# A nanobody against YgiN, swap by swap

The surface this nanobody covered on its target, the quinol monooxygenase YgiN from Alphaproteobacteria, ran across a helical patch and along a loop to a strand bearing exposed glutamates. All structures and binding outcomes here were computed, and none came from an assay.

Target sequence: MITEIATVEIKPGTEQEFEAAVEKASAISGVPGNYGVQLHRSIQNPTRYRVMSRWESVAHHHAFRDSPQAQEYFALVGPFLMGTPEVEHTETVLATF

Starting nanobody: EVQLVESGGGLVEAGGSLRLSCVASGLTVGKHNMAWFRQVPGQEREFVSHISGKDGSTYYADSVKGRFTISRDNAKNAMYLQMNELKPDDTAVYYCAALVWFDLDDGTEGFEIFWGQGTQVTVSS

Predicted starting complex, target first:
């Protein structure tokens, strides 16, 4: 089980539309090894978000990258993005909640 | 500067066929995830078909499965959509898209999606 963390900047003034698009995109079914997503908006810089996705493995996330589901996902969220999202894979080494 | 240019749209009677082309510059079609989407005015873009950059496997929306065929020609740097047994419900603007993944300098990953300008397909009853 790993957490994918995508750091994204969005076009100013499109926050609500982007959040709705992520919700819609996250409802796409048939994504093996995905266990859910949390969307976090930066309080200090409200056009910056972290998309935190739980995957069974890095390989499952990479298989998603090459899937038609990813094409649909990024068609929905892509219009709001500024610059290049940065995607990192992490392990949970401590969880107290 | 990635450009995707669709062509091959037009007016056709129901039951007819059309072949759409998407010619790319600034990226290599055979190395990236490519797709066709379509859009009716006032509606969201609808997924039509996808071809994997990794292994060339193909996927189709249920509404077009068995009637449409996605393919590519790496020598021409082009993707195609063969549309057979066309129905009035297939009337839309068709867009090609490329989803490009890459490694960043610090070892993290990035992505970008590119769109063409679209080509109109009109199927008369």
């Amino acid at each position: 089980m790993i957490t994918e963390i995508a750091t994204v900047e969005i076009k100013p003034g499109t926050e609500q539309e982007f959040e709705a698009a992520v919700e819609k995109a996250s409802a796409i079914s048939g994504v093996p090894g995905n266990y859910g997503v949390q969307l976090h908006r930066s309080i200090q810089n409200p056009t910056r978000y972290r998309v935190m996705s739980r995957w069974e493995s890095v390989a499952h996330h990479h298989a998603f990258r090459d899937s038609p589901q990813a094409q649909e996902y990024f068609a929905l969220v892509g219009p709001f993005l500024m610059g290049t999202p940065e995607v990192e894979h992490t392990e949970t080494v401590l969880a107290t909640f | 500067e990635v450009q995707l240019v669709e062509s091959g749209g037009g007016l056709v009677e129901a039951g007819g066929s059309l072949r759409l082309s998407c010619v790319a510059s600034g990226l290599t079609v055979g190395k990236h995830n490519m797709a066709w989407f379509r859009q009716v005015p006032g509606q969201e873009r609808e997924f039509v078909s996808h071809i994997s950059g990794k292994d060339g496997s193909t996927y189709y929306a249920d509404s077009v499965k068995g009637r449409f065929t996605i393919s590519r020609d790496n020598a021409k740097n082009a993707m195609y959509l063969q549309m057979n047994e066309l129905k009035p419900d297939d009337t839309a603007v068709y867009y090609c898209a490329a989803l490009v993944w890459f490694d960043l300098d610090d070892g993290t990953e990035g992505f970008e999606i590119f769109w063409g300008q679209g080509t109109q397909v009109t199927v008369s009853s």

In the starting model, the binder's CDR1, CDR2 and framework met the mostly helical stretch from target Arg65 to Ala75. CDR3 lay over target Phe74 and reached the strand at Glu86 to Glu88. Each step was built on, and compared with, the best design so far, which I call the reference.

## 1. Asp106Asn

Asp106Asn, applied to the starting nanobody, yielded a tighter predicted binder. In CDR3, Asp106 had held a negative charge close to target Glu86. Asparagine is nearly the same size but neutral, and its amide formed a hydrogen bond to that glutamate. Binder Asn33 also gained a backbone hydrogen bond to target Gln71. Relief of charge repulsion was a likely reason for the gain, and this variant became the reference.

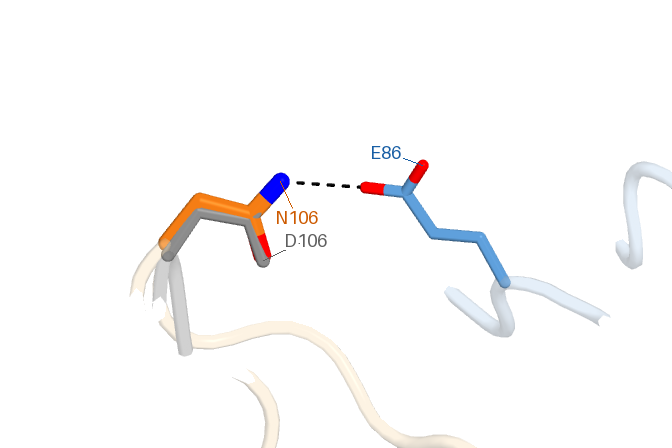
Asp106Asn beside target Glu86, with the old side chain in gray, the new one in orange and the target in blue. Throughout, dashed lines are the polar contacts of just the one model drawn; the description keeps to bonds found in a majority of the models.

## 2. Tyr59Asp

The Tyr59Asp variant was expected to bind on par with the reference. Tyr59 in CDR2 had rested against target Pro68, and the much smaller aspartate still reached it. Aromatic rings often stack well on proline, but this contact apparently did not need one. The reference kept its tyrosine.

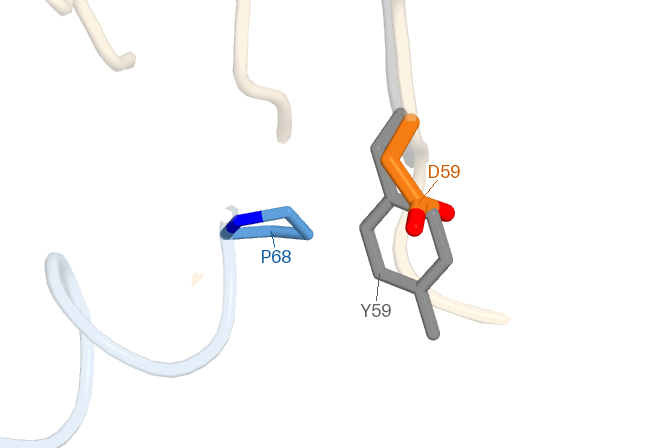
Tyr59Asp shown with target Pro68.

## 3. Ile113Met

The Ile113Met variant bound the target better in the model. Isoleucine at this CDR3 position had touched only target Phe74, whereas methionine lay against Gln71, Phe74 and Ala75. In the binder's framework, Phe37 picked up target Glu72 and Phe47 picked up target Gln71. A longer, unbranched side chain probably followed the helix surface more easily than the stiff, branched isoleucine. Met113 joined Asn106 in the reference.

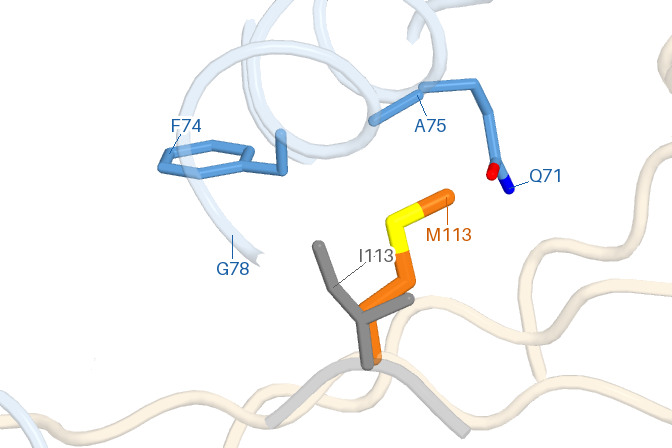
Ile113Met with target Gln71, Phe74, Ala75 and Gly78.

## 4. Asn106His

All told, the Asn106His variant was predicted to bind no differently from the reference. Histidine gave up the hydrogen bond to target Glu86 and found no lasting contact in its place. That helped interpret step 1: since the bond could go at no evident cost, the earlier gain probably came mainly from removing the aspartate's charge. Asn106 stayed.

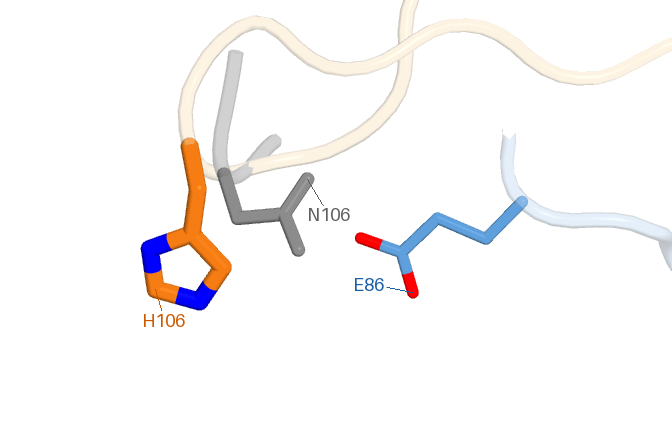
Asn106His shown with target Glu86.

## 5. Ala35Lys

The computed outcome of Ala35Lys was a large loss of binding. Ala35 in CDR1 had sat directly against target Gln71. Lysine made a hydrogen bond to that glutamine, but binder Asn33 lost its backbone bond to Gln71 and its packing against target Asp66, and binder Phe37 lost touch with Gln71.

New contacts appeared elsewhere, including a backbone bond between binder Phe111 and target Pro85. Such scattered changes suggested that a long, charged side chain in a space suited to a methyl group had shifted the binder. The swap was dropped.

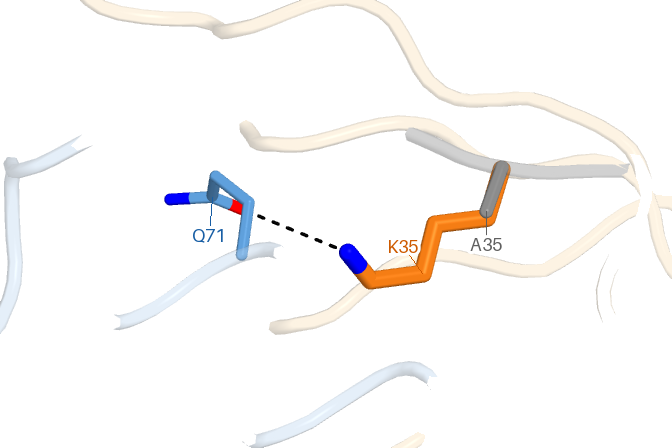
Ala35Lys at target Gln71, with the old binder superimposed on the new pose.

## 6. Phe102Trp + Asp105Pro + Met113Gln

With Phe102Trp + Asp105Pro + Met113Gln, predicted binding improved. All three lay in CDR3. Tryptophan leaned on target Thr84 as phenylalanine had, and position 105 made no consistent target contact before or after. Gln113 kept methionine's contact with target Phe74 and replaced its other packing with hydrogen bonds to the Gln71 side chain and the backbone of Gln71 and Ala75. Binder Phe47 lost its contact with Gln71.

Glutamine offers about the reach of methionine with a polar tip, which made it a tempting explanation. However, proline might have stiffened the loop, and tryptophan might have covered more surface. No variant separated these effects, and all three swaps went into the reference together.

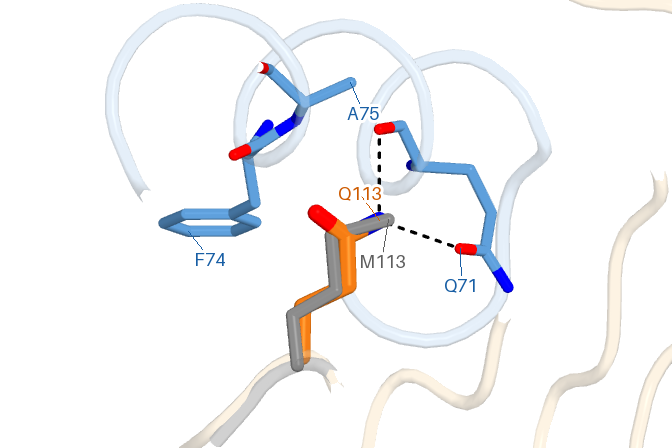
Met113Gln with target Gln71, Phe74 and Ala75.

## 7. Lys54His

Lys54His yielded a binder modelled as equivalent to the reference. Lys54 in CDR2 had only grazed target Asp66, while histidine settled against it. The lysine had formed no salt bridge there, so there was presumably little to lose with its charge, and the closer contact brought no clear benefit. Lys54 was retained.

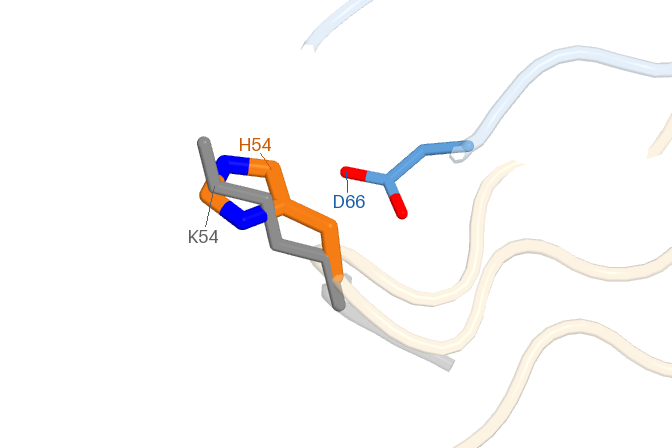
Lys54His shown with target Asp66.

## 8. Thr108Ser

The Thr108Ser variant was expected to match the reference in binding. Thr108 in CDR3 had hydrogen-bonded to target Glu86 and lain against both Glu86 and Glu88. Serine, a methyl group smaller, merely brushed Glu86, Val87 and Glu88. Threonine's contacts with the strand therefore seemed to contribute little, though it remained in the reference.

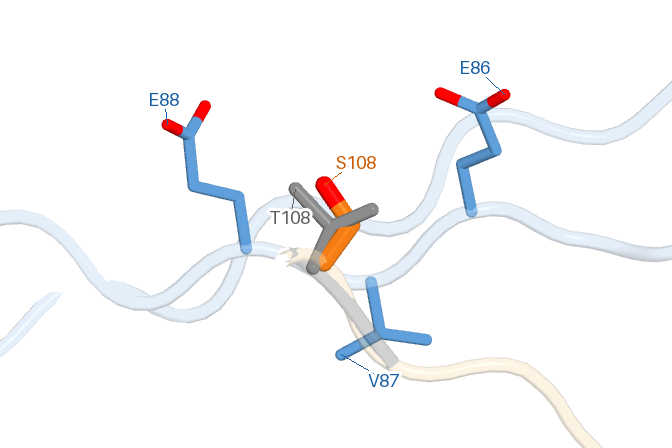
Thr108Ser with target Glu86, Val87 and Glu88.

## 9. Trp101Tyr

The Trp101Tyr variant was predicted to bind the target worse. Trp101 in CDR3 had spanned target Arg65 and Phe74. Tyrosine stayed against Arg65 and added a hydrogen bond to its backbone, but no longer reached Phe74. Nearby, binder Asn33 lost its hydrogen bond to target Asp66, and the contacts around target Gln71 were reshuffled. The broad indole ring probably filled this site in a way that a smaller ring and an extra hydrogen bond could not replace. Trp101 stayed.

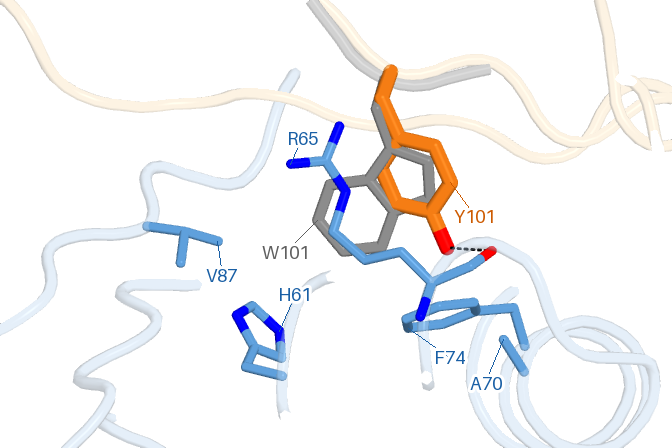
Trp101Tyr with target His61, Arg65, Ala70, Phe74 and Val87.

## 10. Ala35Asn

Overall, the Ala35Asn variant bound far more weakly in the model. Asparagine kept alanine's contact with target Gln71 and added a hydrogen bond to it. Yet binder Asn33 lost its bonds to Gln71 and to the backbone of target Arg65, and binder His50 came away from target Ser67.

As with lysine, a bond gained at position 35 came with bonds lost next door. Because asparagine is neutral, crowding or the burial of a polar group explained both results better than charge did. Ala35 was kept.

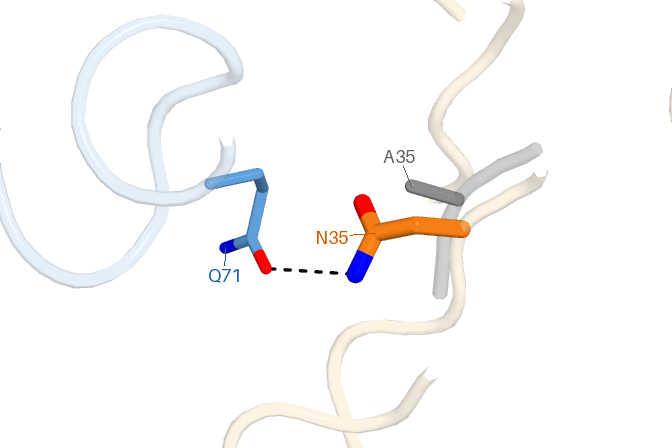
Ala35Asn shown with target Gln71.

## 11. Tyr59Arg + Asn106Gln + Thr108Leu

The predicted outcome of Tyr59Arg + Asn106Gln + Thr108Leu was a loss of binding. Arg59 still met target Pro68, and Leu108 still lay against Glu86 and Glu88, but neither position 106 nor 108 now hydrogen-bonded to Glu86. Binder His50 and Gln113 also lost their bonds to the backbone of target Asp66 and Ala75, respectively.

Each position had tolerated a different swap alone. Losing both bonds to Glu86 while setting a greasy leucine beside two carboxylates may have been too much, but no single swap could be blamed. None was carried forward.

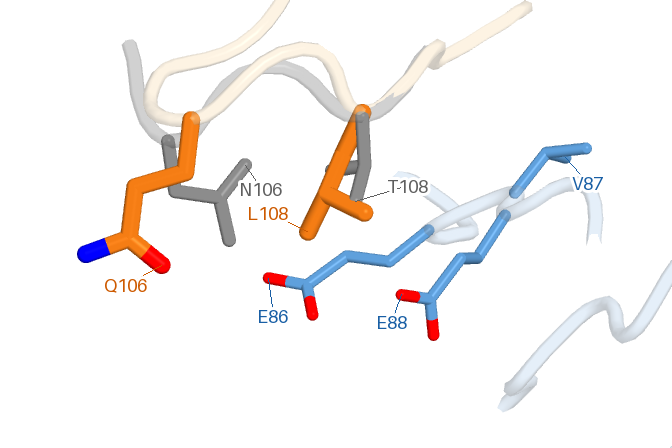
Thr108Leu and Asn106Gln with target Glu86, Val87 and Glu88.

## 12. Ala97Leu + Leu104Asp + Thr108Tyr

With Ala97Leu + Leu104Asp + Thr108Tyr, computed binding suffered badly. Of these CDR3 positions, 97 only skimmed target Gln71 before and after. Asp104 lost leucine's contact with target Glu86, while Tyr108 still covered both glutamates and hydrogen-bonded to Glu88 instead of Glu86. Binder Asn106 lost its bond to Glu86, Phe111 left target Val87, and Gln113 lost its bond to the Gln71 backbone.

Gains elsewhere, including a salt bridge from binder Asp103 to target Arg65, did not compensate. An added acid near the acidic strand was one plausible cause and extra bulk another, but this step could not distinguish them. The reference was unchanged.

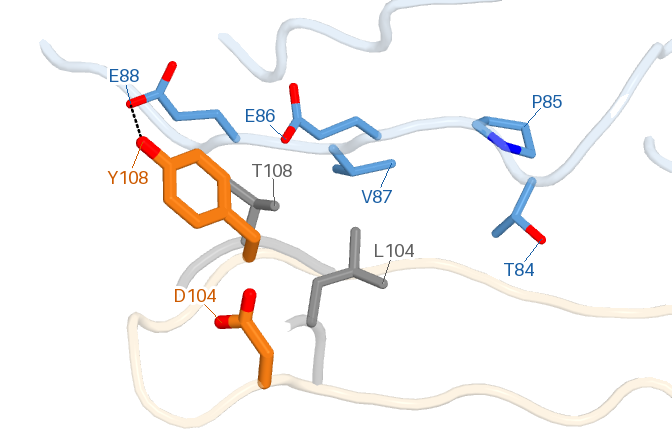
Thr108Tyr and Leu104Asp with target Thr84, Pro85, Glu86, Val87 and Glu88.

## 13. Tyr59Phe

Tyr59Phe yielded a binder with about the same predicted affinity as the reference. The ring remained on target Pro68, and although binder His50 lost its packing against target Gln71, no clear penalty followed. The tyrosine hydroxyl appeared dispensable, but with nothing gained, the swap was not kept.

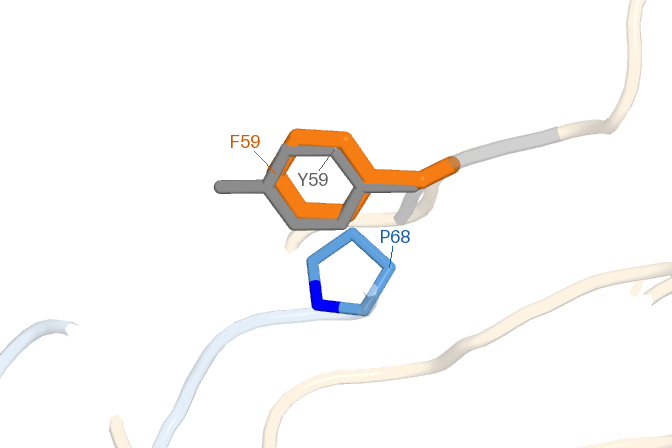
Tyr59Phe shown with target Pro68.

## 14. His50Gln + Lys54His + Trp101Glu

The His50Gln + Lys54His + Trp101Glu variant was expected to show weaker binding than the reference. In CDR2, Gln50 preserved the hydrogen bond to the backbone of target Asp66 and added one to Gln71, but gave up histidine's packing against Ser67, Pro68 and Gln71. His54 had no stable contact. Glu101 formed a salt bridge with target Arg65, yet lost Phe74 and brought its charge close to Asp66.

Lys54His alone had been neutral, and replacing Trp101 had already hurt once, so Trp101Glu was a reasonable suspect. His50Gln was never tested alone and may have contributed too. All three were dropped.

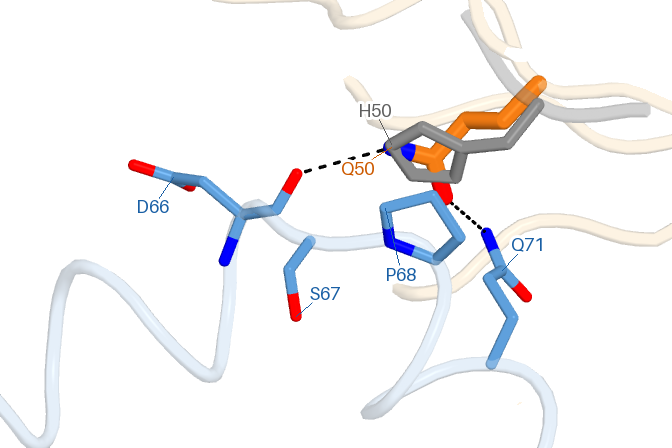
His50Gln with target Asp66, Ser67, Pro68 and Gln71.

## 15. Tyr59Trp

The Tyr59Trp variant bound about as well as the reference in the model. The larger ring rested on target Pro68, as tyrosine had, and found no new partner. With aspartate, phenylalanine and tryptophan all neutral as single swaps, position 59 looked permissive. Tyr59 stayed.

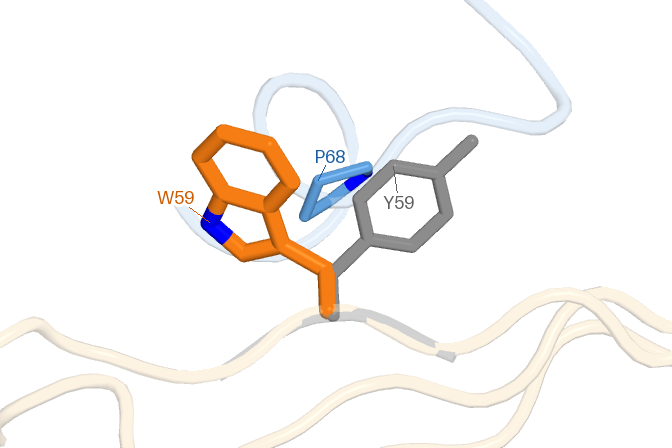
Tyr59Trp shown with target Pro68.

## 16. Ala97Leu

All told, the Ala97Leu variant was predicted to bind more weakly. At the base of CDR3, leucine made only glancing contact with target Gln71, just as alanine had. The changes showed up in other binder residues: Asn33 and Gln113 lost their hydrogen bonds to Gln71, while His50 gained one and Gln113 bonded to the backbone of target Phe74.

The added bulk probably disturbed the residues that cradled Gln71. This swap could thus account for part of the larger loss in step 12, and Ala97 was retained.

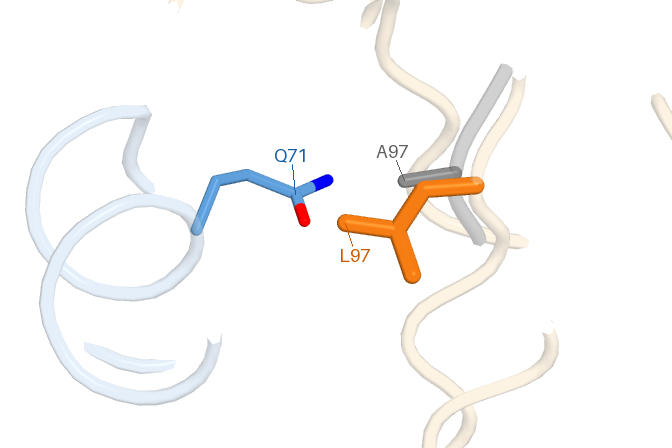
Ala97Leu shown with target Gln71.

## 17. Gln113His

The modelled outcome of Gln113His was no real change in binding. Histidine lost glutamine's bonds to the target backbone, but kept a hydrogen bond to Gln71 and lay against Gln71, Phe74 and Ala75. Binder Phe47 and His50 also gained interactions with Gln71. Packing and hydrogen bonding seemed able to stand in for each other here. Gln113 remained.

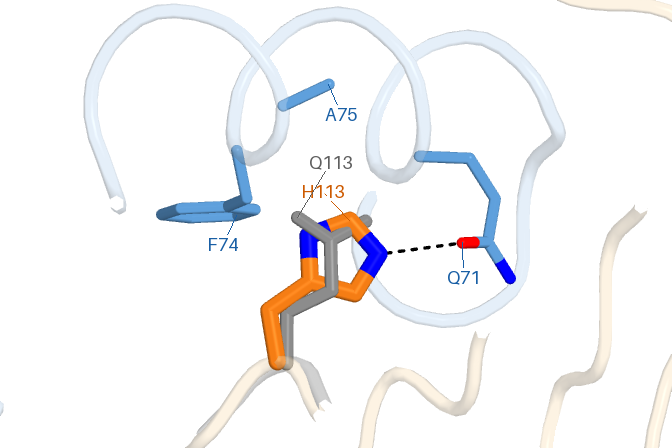
Gln113His with target Gln71, Phe74 and Ala75.

## The final design and what this target wants

The best design was the reference from step 6, carrying Phe102Trp + Asp105Pro + Asp106Asn + Ile113Gln relative to the start. It was predicted to bind far better than the starting nanobody, and its interface was modelled with confidence.

Final nanobody: EVQLVESGGGLVEAGGSLRLSCVASGLTVGKHNMAWFRQVPGQEREFVSHISGKDGSTYYADSVKGRFTISRDNAKNAMYLQMNELKPDDTAVYYCAALVWWDLPNGTEGFEQFWGQGTQVTVSS

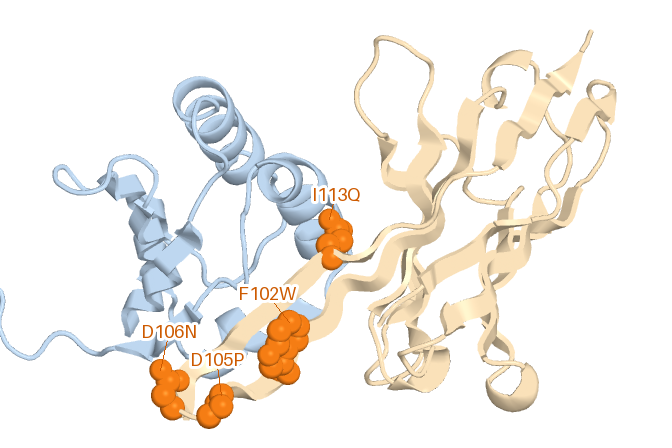
The final complex, with the target in pale blue, the binder in pale orange and the side chains that differ from the start as orange spheres.

The predictions favored a close fit around target Gln71. That meant small residues at binder positions 35 and 97, undisturbed hydrogen bonds from Asn33, and a side chain at 113, such as glutamine or histidine, that reached target Gln71, Phe74 and Ala75 together. At binder position 101 they favored tryptophan, bridging target Arg65 and Phe74. Beside target Glu86 they preferred asparagine or histidine to aspartate at binder position 106.

Binder Phe37, Phe47, Leu99, Phe111 and Trp115 supplied hydrophobic contacts, while Glu44 and Glu109 formed salt bridges with target Lys24 and Arg65, respectively. None of these was swapped, so their importance remained untested. Positions 54, 59 and 108 accepted the single swaps tried without improving.

The things to avoid, by these predictions, were negative charge facing the acidic strand, a smaller residue at 101, and extra bulk at 35 or 97. A new hydrogen bond or salt bridge was a poor guide on its own, since several variants gained one while losing neighboring contacts and were predicted to bind worse.